Mutating a minibinder against Toxocara canis glutathione transferase

The most distinctive residue of this site was a helical phenylalanine on the target, the glutathione transferase of Toxocara canis. Side chains from the second and third helices of a 90-residue minibinder gathered around its ring. All structures and outcomes here were computer predictions, not measurements.

Target sequence: MRQLCCAGNIAQVLVVARAANWTLPRWRGLAGKTPMEEAQVDSIYDDYKDFVTELRPYFLVAAGMEKGDKAKLEKEVVIPARDKHVPAIEKFLAKSGSGYLVGKSVTWADLVISDSLATWETFVPSFLDGHSEVKKFVERIRELPNIKKWISERPKTPF

Starting binder: GLEEIEEEGEELVDRFTKKLGGRGARLLMKVVQFLPAIEEFKDDEPSDEELERRIKAFMRMIGIDPSKLSDEDIRDLIRFLRKLRDYERQ

Predicted complex (target, then binder):
Amino acid sequence: MRQLCCAGNIAQVLVVARAANWTLPRWRGLAGKTPMEEAQVDSIYDDYKDFVTELRPYFLVAAGMEKGDKAKLEKEVVIPARDKHVPAIEKFLAKSGSGYLVGKSVTWADLVISDSLATWETFVPSFLDGHSEVKKFVERIRELPNIKKWISERPKTPF
Amino acid sequence: GLEEIEEEGEELVDRFTKKLGGRGARLLMKVVQFLPAIEEFKDDEPSDEELERRIKAFMRMIGIDPSKLSDEDIRDLIRFLRKLRDYERQ
């Protein structure tokens, strides 16, 4: 049941599947319904990993791993990276028209990316300002029954 | 291979859930999500000691007490993350 699709993101998918309490057949449907959708899911997540990489200078200072000026890095690193990458997420949502990033149903990319965006909002409250469709996307995914249950059972932290 | 990675990931999820409750599953998800920000795998690849320090700092940032995991738990997580990276590079 807990076997994961090959996407290079095995731990994230495993954790989300366990939190969602989904069976293996339903879990395999999280990778996309067709080979084209599977490729889109992988591509979107690769783009998201590039986004996180670009945010690294801010992250290291905010996490206390390096000394630096968080406000300066927010302005010079976070905002430009957000402005580069979040519009692509908006385009995927608009193209699908379903409320999900790919196709007509939820995929693991929806689960992982929405959770990560919500976490970034706790680090930088203005992270999604001006991006109402992405904010709605994050809320939509968090309201899925199994995801909502998982969120309600975690410690009281912003993520 | 992928099956071995899946089995190891499942074991870590179960172990960390036993030690941290639901926060254990969240820890694994967050570390993998933020791995590109935590480490680089090129000429500046951090040592296991530095990666352990970064993971513990990240745990504190997201509200998880690092003392809830043994040093061995953290090293097992690092080993797993390196296997994931190696698989992705194929």
């Amino acid at each position: 049941m807990r076997q994961l699709c090959c996407a290079g993101n095995i731990a994230q998918v495993l954790v989300v599947a366990r939190a969602a309490n989904w069976t293996l057949p339903r879990w395999r449907g999280l990778a996309g319904k067709t080979p084209m959708e599977e490729a889109q899911v992988d591509s979107i997540y690769d783009d998201y990993k590039d986004f996180v990489t670009e945010l690294r200078p801010y992250f290291l200072v905010a996490a206390g791993m390096e000394k630096g000026d968080k406000a300066k890095l927010e302005k010079e690193v976070v905002i430009p990276a957000r402005d580069k990458h979040v519009p692509a997420i908006e385009k995927f949502l608009a193209k699908s028209g379903s409320g999900y990033l790919v196709g007509k149903s939820v995929t693991w990319a929806d689960l992982v990316i929405s959770d990560s965006l919500a976490t970034w909002e706790t680090f930088v409250p203005s992270f999604l300002d001006g991006h109402s469709e992405v904010k709605k996307f994050v809320e939509r995914i968090r309201e899925l029954p199994n995801i909502k249950k998982w969120i309600s059972e975690r410690p009281k932290t912003p993520f | 291979g992928l099956e071995e990675i899946e089995e190891e990931g499942e074991e870590l999820v179960d172990r960390f859930t036993k030690k941290l409750g639901g926060r254990g599953a969240r820890l694994l998800m967050k570390v993998v999500q933020f791995l590109p920000a935590i480490e680089e795998f090129k000429d500046d690849e951090p040592s296991d000691e530095e990666l352990e320090r970064r993971i513990k700092a990240f745990m504190r940032m997201i509200g998880i007490d690092p003392s809830k995991l043994s040093d061995e738990d953290i090293r097992d997580l690092i080993r797993f993350l390196r296997k994931l990276r190696d698989y992705e590079r194929q």

That phenylalanine, target Phe59, met binder Phe34, Ala37, Ile38, Phe58 and Met61. Nearby, target Asp115 formed a salt bridge with binder Lys30 and a hydrogen bond with binder Gln33. Each mutant was built on and compared with the working design, meaning the best one so far.

Glu6Leu, in the first helix, was predicted to compromise binding. The glutamate had only grazed target Leu14, whereas leucine rested against it and target Trp27. Elsewhere, though, binder Phe34 and Met61 both let go of target Phe123, so the local gain may have cost better packing across the interface.

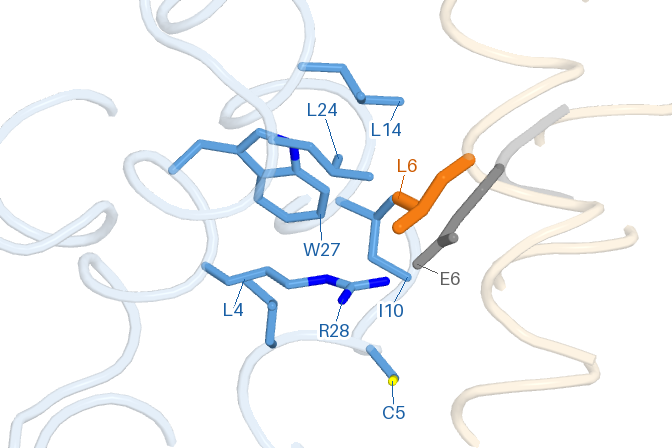
Glu6Leu near target Leu14 and Trp27, with the old side chain gray, the new one orange and target residues blue. In every panel, a dashed line is a polar contact in that particular model; only those that persist from model to model count as bonds in the text.

With Leu28Pro/Ala37Thr in the second helix, the binder was expected to bind much as before. Position 28 gave up a marginal touch on target Val15, and position 37 lost its packing against target Arg56 and Phe59. Proline also tends to disturb helices, so the lack of a penalty went unexplained.

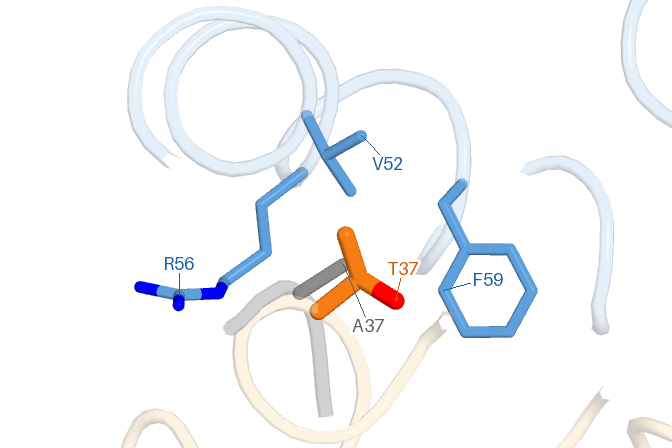
Ala37Thr beside target Val52, Arg56 and Phe59.

The computed verdict on Glu10Asp was that it was inconsequential. The shorter acid, in the first helix, found a salt bridge with target Arg18 that glutamate had lacked. The binder also shifted, pulling its Leu2 off target Ile10 and its Val13 off target Arg18, which perhaps cancelled the gain.

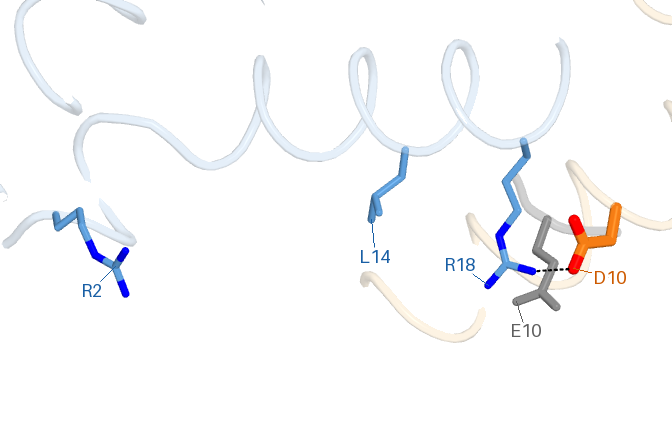
Glu10Asp with target Leu14 and Arg18.

Computed against the working design, Glu6Leu/Glu10Asp/Pro36Met came out negative for binding. Binder Pro36 had lain against target Lys49 and Val52, but the mutant could not be placed reliably on the target, leaving no new contacts to interpret. The starting sequence remained the working design.

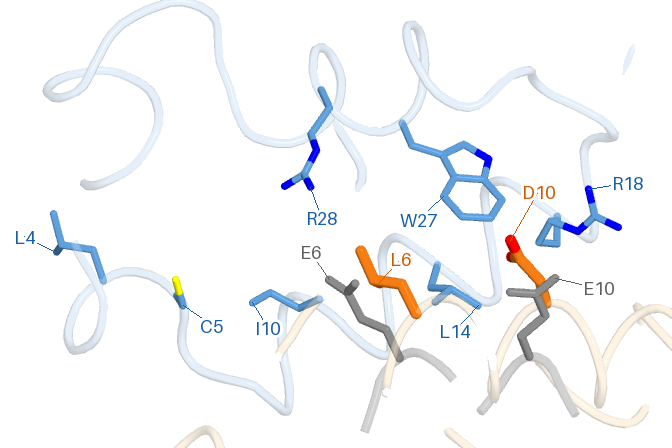
Glu6Leu and Glu10Asp near target Leu14, Arg18 and Trp27.

The Arg23Glu/Gln33Met/Ala37Leu mutant was predicted to bind better. Along the second helix, Leu37 kept alanine's contacts with target Arg56 and Phe59, reached target Val52 and gained a backbone hydrogen bond to that arginine. Met33 stayed against target Val112 without glutamine's hydrogen bond to target Asp115, and position 23 left target Pro155. Fuller hydrophobic packing was a plausible cause, although no mutation was tested alone. All three were carried forward.

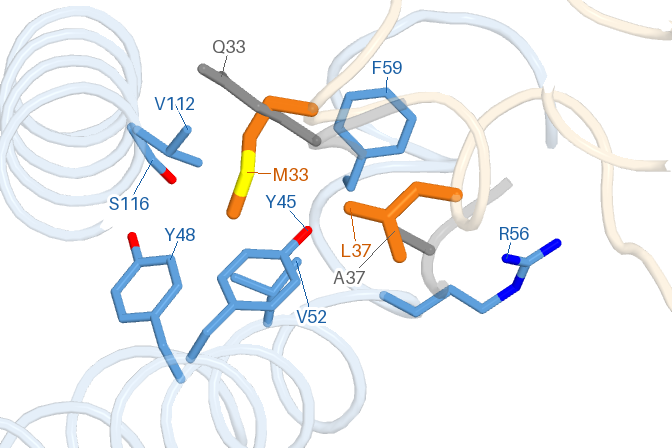
Gln33Met and Ala37Leu among target Val52, Arg56, Phe59 and Val112.

For Met29Lys, predicted affinity showed a large improvement over the working design. This second-helix methionine had lain against target Val16, Asp115 and Trp150. Lysine kept those contacts and added a salt bridge to the aspartate. Its long aliphatic stem probably stood in for methionine while its amine paired with the acid, apparently outweighing the nearby positive charge of target Arg154. Lys29 joined the working design.

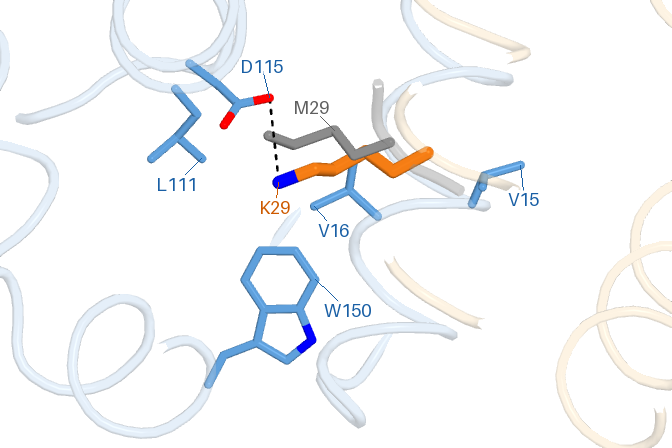
Met29Lys with target Val16, Asp115 and Trp150.

Making Glu40Leu/Phe80Ile was expected to compromise binding severely. Binder Glu40, in the loop after the second helix, had held target Arg56 through packing and a backbone hydrogen bond. Leucine kept neither, and binder Leu37 lost its own hydrogen bond to that arginine. Position 80 had no lasting target contact either way, but a change there could have disturbed the binder's fold, so the blame could not be assigned.

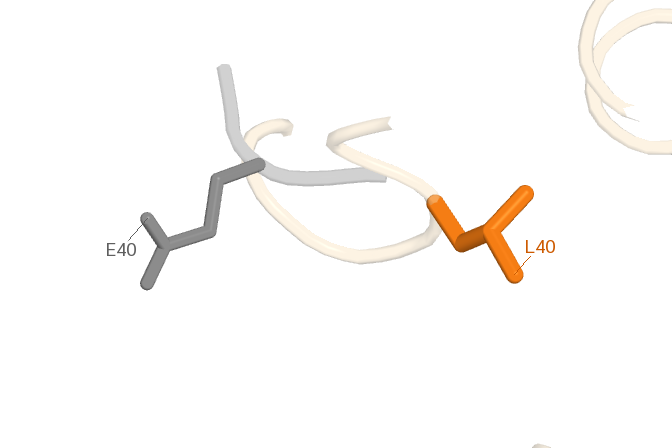
Glu40Leu, with the old binder overlaid on the new pose and no target residue near enough to draw.

With Arg54Val/Tyr87Phe in place, the binder was predicted to hold the target more loosely. Valine in the third helix removed a positive charge near target Arg56 and touched target Phe59 as well as Met65, which looked attractive locally. Position 87 stayed clear of the target. The binder moved, however, and lost the hydrogen bond from its Leu37 and the contact of its Ile38 with target Met65, possibly the greater cost.

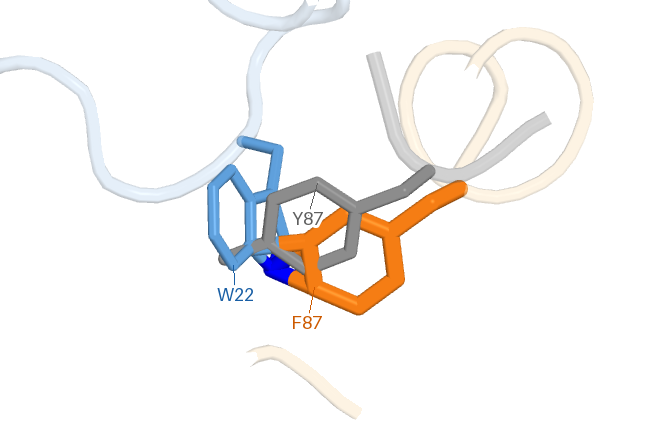
Tyr87Phe near target Trp22, with the old binder overlaid on the new pose.

The modelled verdict on Ile62Arg was strongly detrimental. The third-helix isoleucine had sat against target Phe123, while arginine went to target Thr157 and Phe159 and hydrogen-bonded there. Binder Phe34 also lost target Phe123, and binder Met61 lost target Phe59. The new polar bonds seemed a poor exchange for packing on the aromatic patch.

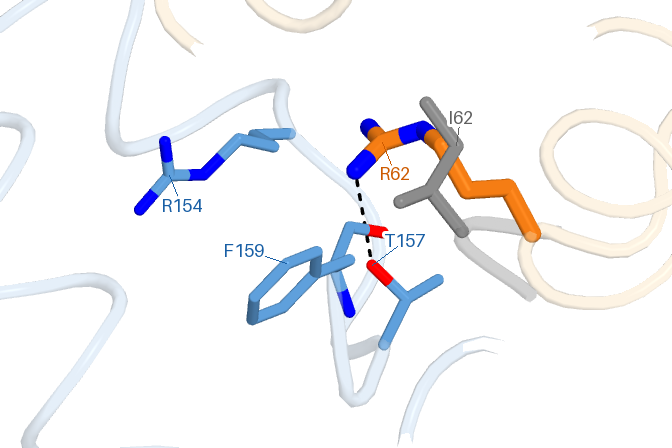
Ile62Arg near target Arg154, Thr157 and Phe159, with the old binder overlaid on the new pose.

Compared with the working design, Ala25Tyr/Leu37Trp was computed to be sharply negative for binding. Tyr25 reached target Val15 and Trp150, which alanine had not. Trp37 added target Trp120 to leucine's partners but dropped the backbone hydrogen bond to target Arg56. The binder shifted, suggesting that one or both rings were too bulky for the second helix to sit as before.

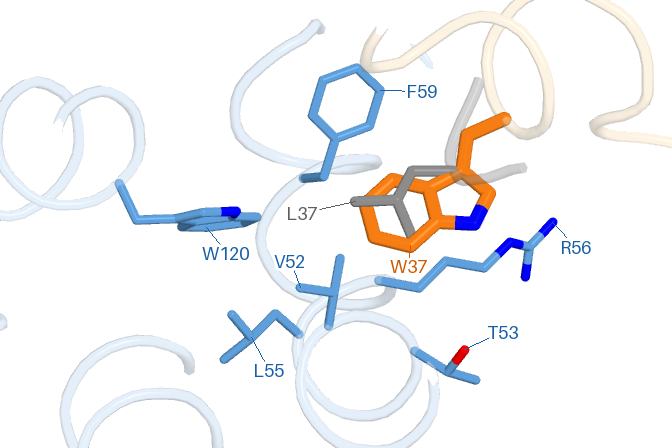
Leu37Trp among target Val52, Arg56, Phe59 and Trp120.

The Ala25Phe/Val32Ser/Glu40Asp mutant was predicted to bind about as well as the working design. Phe25 gained contact with target Ala11 and Trp150, Ser32 brushed target Val15, and Asp40 kept the backbone hydrogen bond to target Arg56. A ring at position 25 thus seemed tolerable, casting more suspicion on tryptophan in the previous mutant.

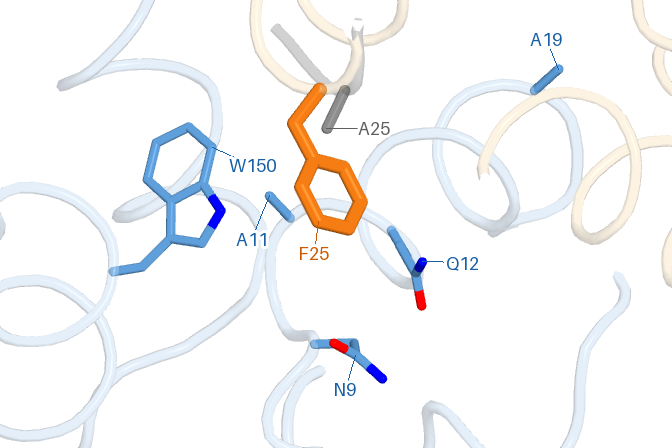
Ala25Phe near target Ala11 and Trp150.

For Glu6Ala, modelled affinity showed no departure from the working design. Glutamate by now lay against target Leu14, and alanine hardly reached it. That contact was apparently dispensable, and the earlier leucine penalty was unlikely to reflect the loss of charge alone.

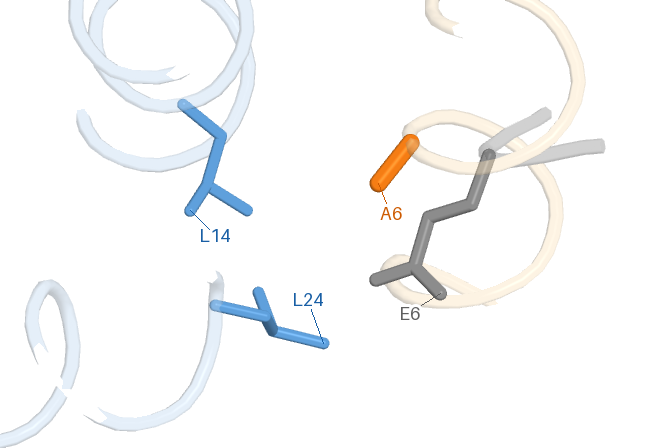
Glu6Ala beside target Leu14 and Leu24.

Introducing Glu23Trp/Leu37Tyr/Arg53Tyr was predicted to impair binding greatly. Trp23 settled against target Pro155 and Thr157, Tyr53 skimmed target Gly64 and Met65, and Tyr37 added target Leu55 and a hydrogen bond to target Trp120. Meanwhile binder Lys30 lost its salt bridge to target Asp115, and binder Phe34 left target Trp120. The new rings may have won their contacts by displacing more valuable ones.

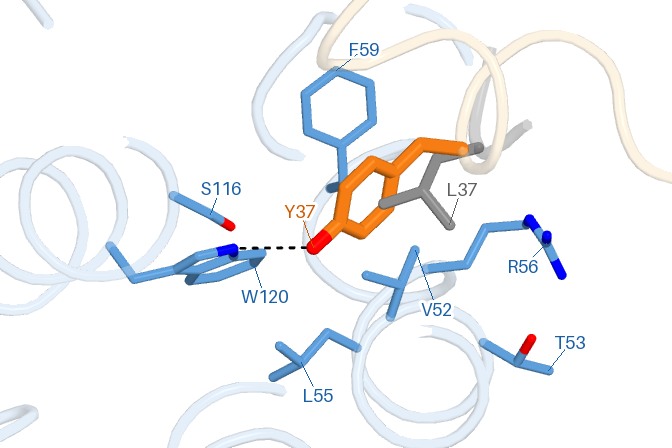
Leu37Tyr among target Leu55, Arg56, Phe59 and Trp120.

Once it carried Leu37Ile/Glu39Gly/Arg54Pro, the binder was expected to bind far more loosely. Ile37 retained leucine's contacts and added target Trp120, Gly39 lost a faint touch on target Arg56, and Pro54 stayed against target Met65. Binder Ile38, however, came away from target Phe59 and Met65. Glycine, proline and beta-branched isoleucine all suit helices less well than the residues they replaced, so distortion was a reasonable guess.

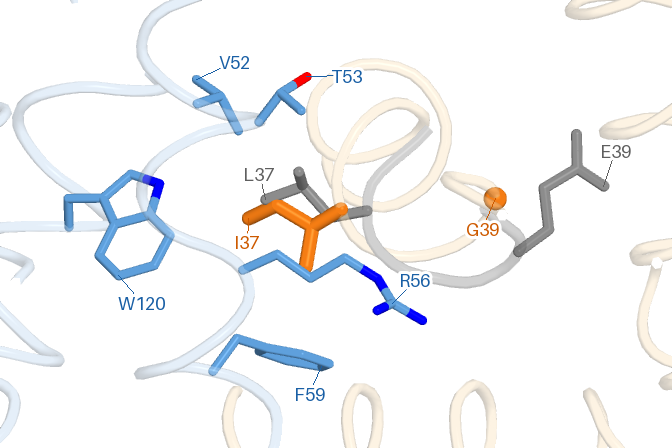
Leu37Ile and Glu39Gly near target Arg56, Phe59 and Trp120.

The predicted verdict on Glu40Gly/Glu88Met was beneficial. In the fourth helix, Met88 nestled against target Gly8 and Gln12, where glutamate had made no lasting contact in the working design. Gly40 nearly released target Arg56, but in the same loop binder Asp44 formed a salt bridge to it and binder Phe41 met target Thr53. A more flexible loop, the methionine's packing or both could have been responsible. Both mutations were kept.

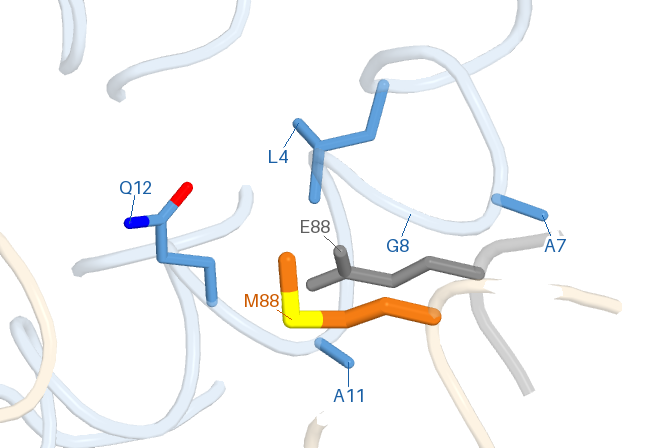
Glu88Met near target Gly8, Ala11 and Gln12.

That made the best design Arg23Glu/Met29Lys/Gln33Met/Ala37Leu/Glu40Gly/Glu88Met. It was predicted to bind far better than the start, with a confidently modelled interface.

Final binder: GLEEIEEEGEELVDRFTKKLGGEGARLLKKVVMFLPLIEGFKDDEPSDEELERRIKAFMRMIGIDPSKLSDEDIRDLIRFLRKLRDYMRQ

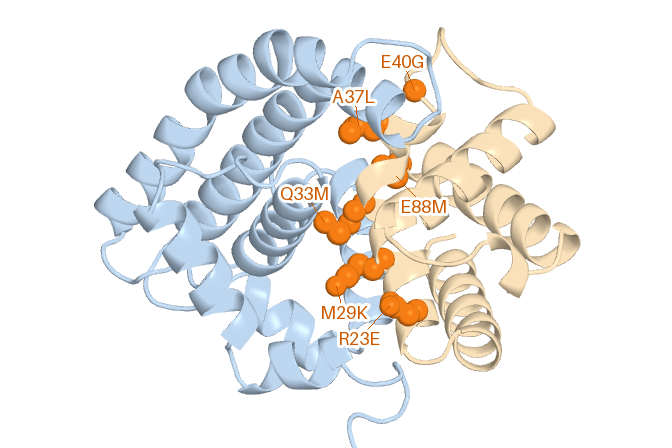
The final complex, with the target pale blue, the binder pale orange and side chains changed from the start as orange spheres.

The predictions most clearly favored positive charge facing target Asp115, supplied by binder Lys29 and Lys30. Met29Lys was the only gain traced to a single mutation. They also favored hydrophobic cover over target Phe59, Trp120 and Phe123, provided by binder Phe34, Leu37, Ile38, Phe58, Met61 and Ile62. Methionines at binder positions 33 and 88 and glycine at 40 were supported too, though only in combinations.

The predictions argued against arginine at binder position 62 and leucine at 6. Every mutant that replaced binder Leu37, whether with tryptophan, tyrosine or isoleucine, fared far worse, although each carried other mutations. Extra contacts were a poor guide on their own, and the modelled target favored a binder that added them while keeping its lysines on the aspartate and its nonpolar side chains on the aromatic patch.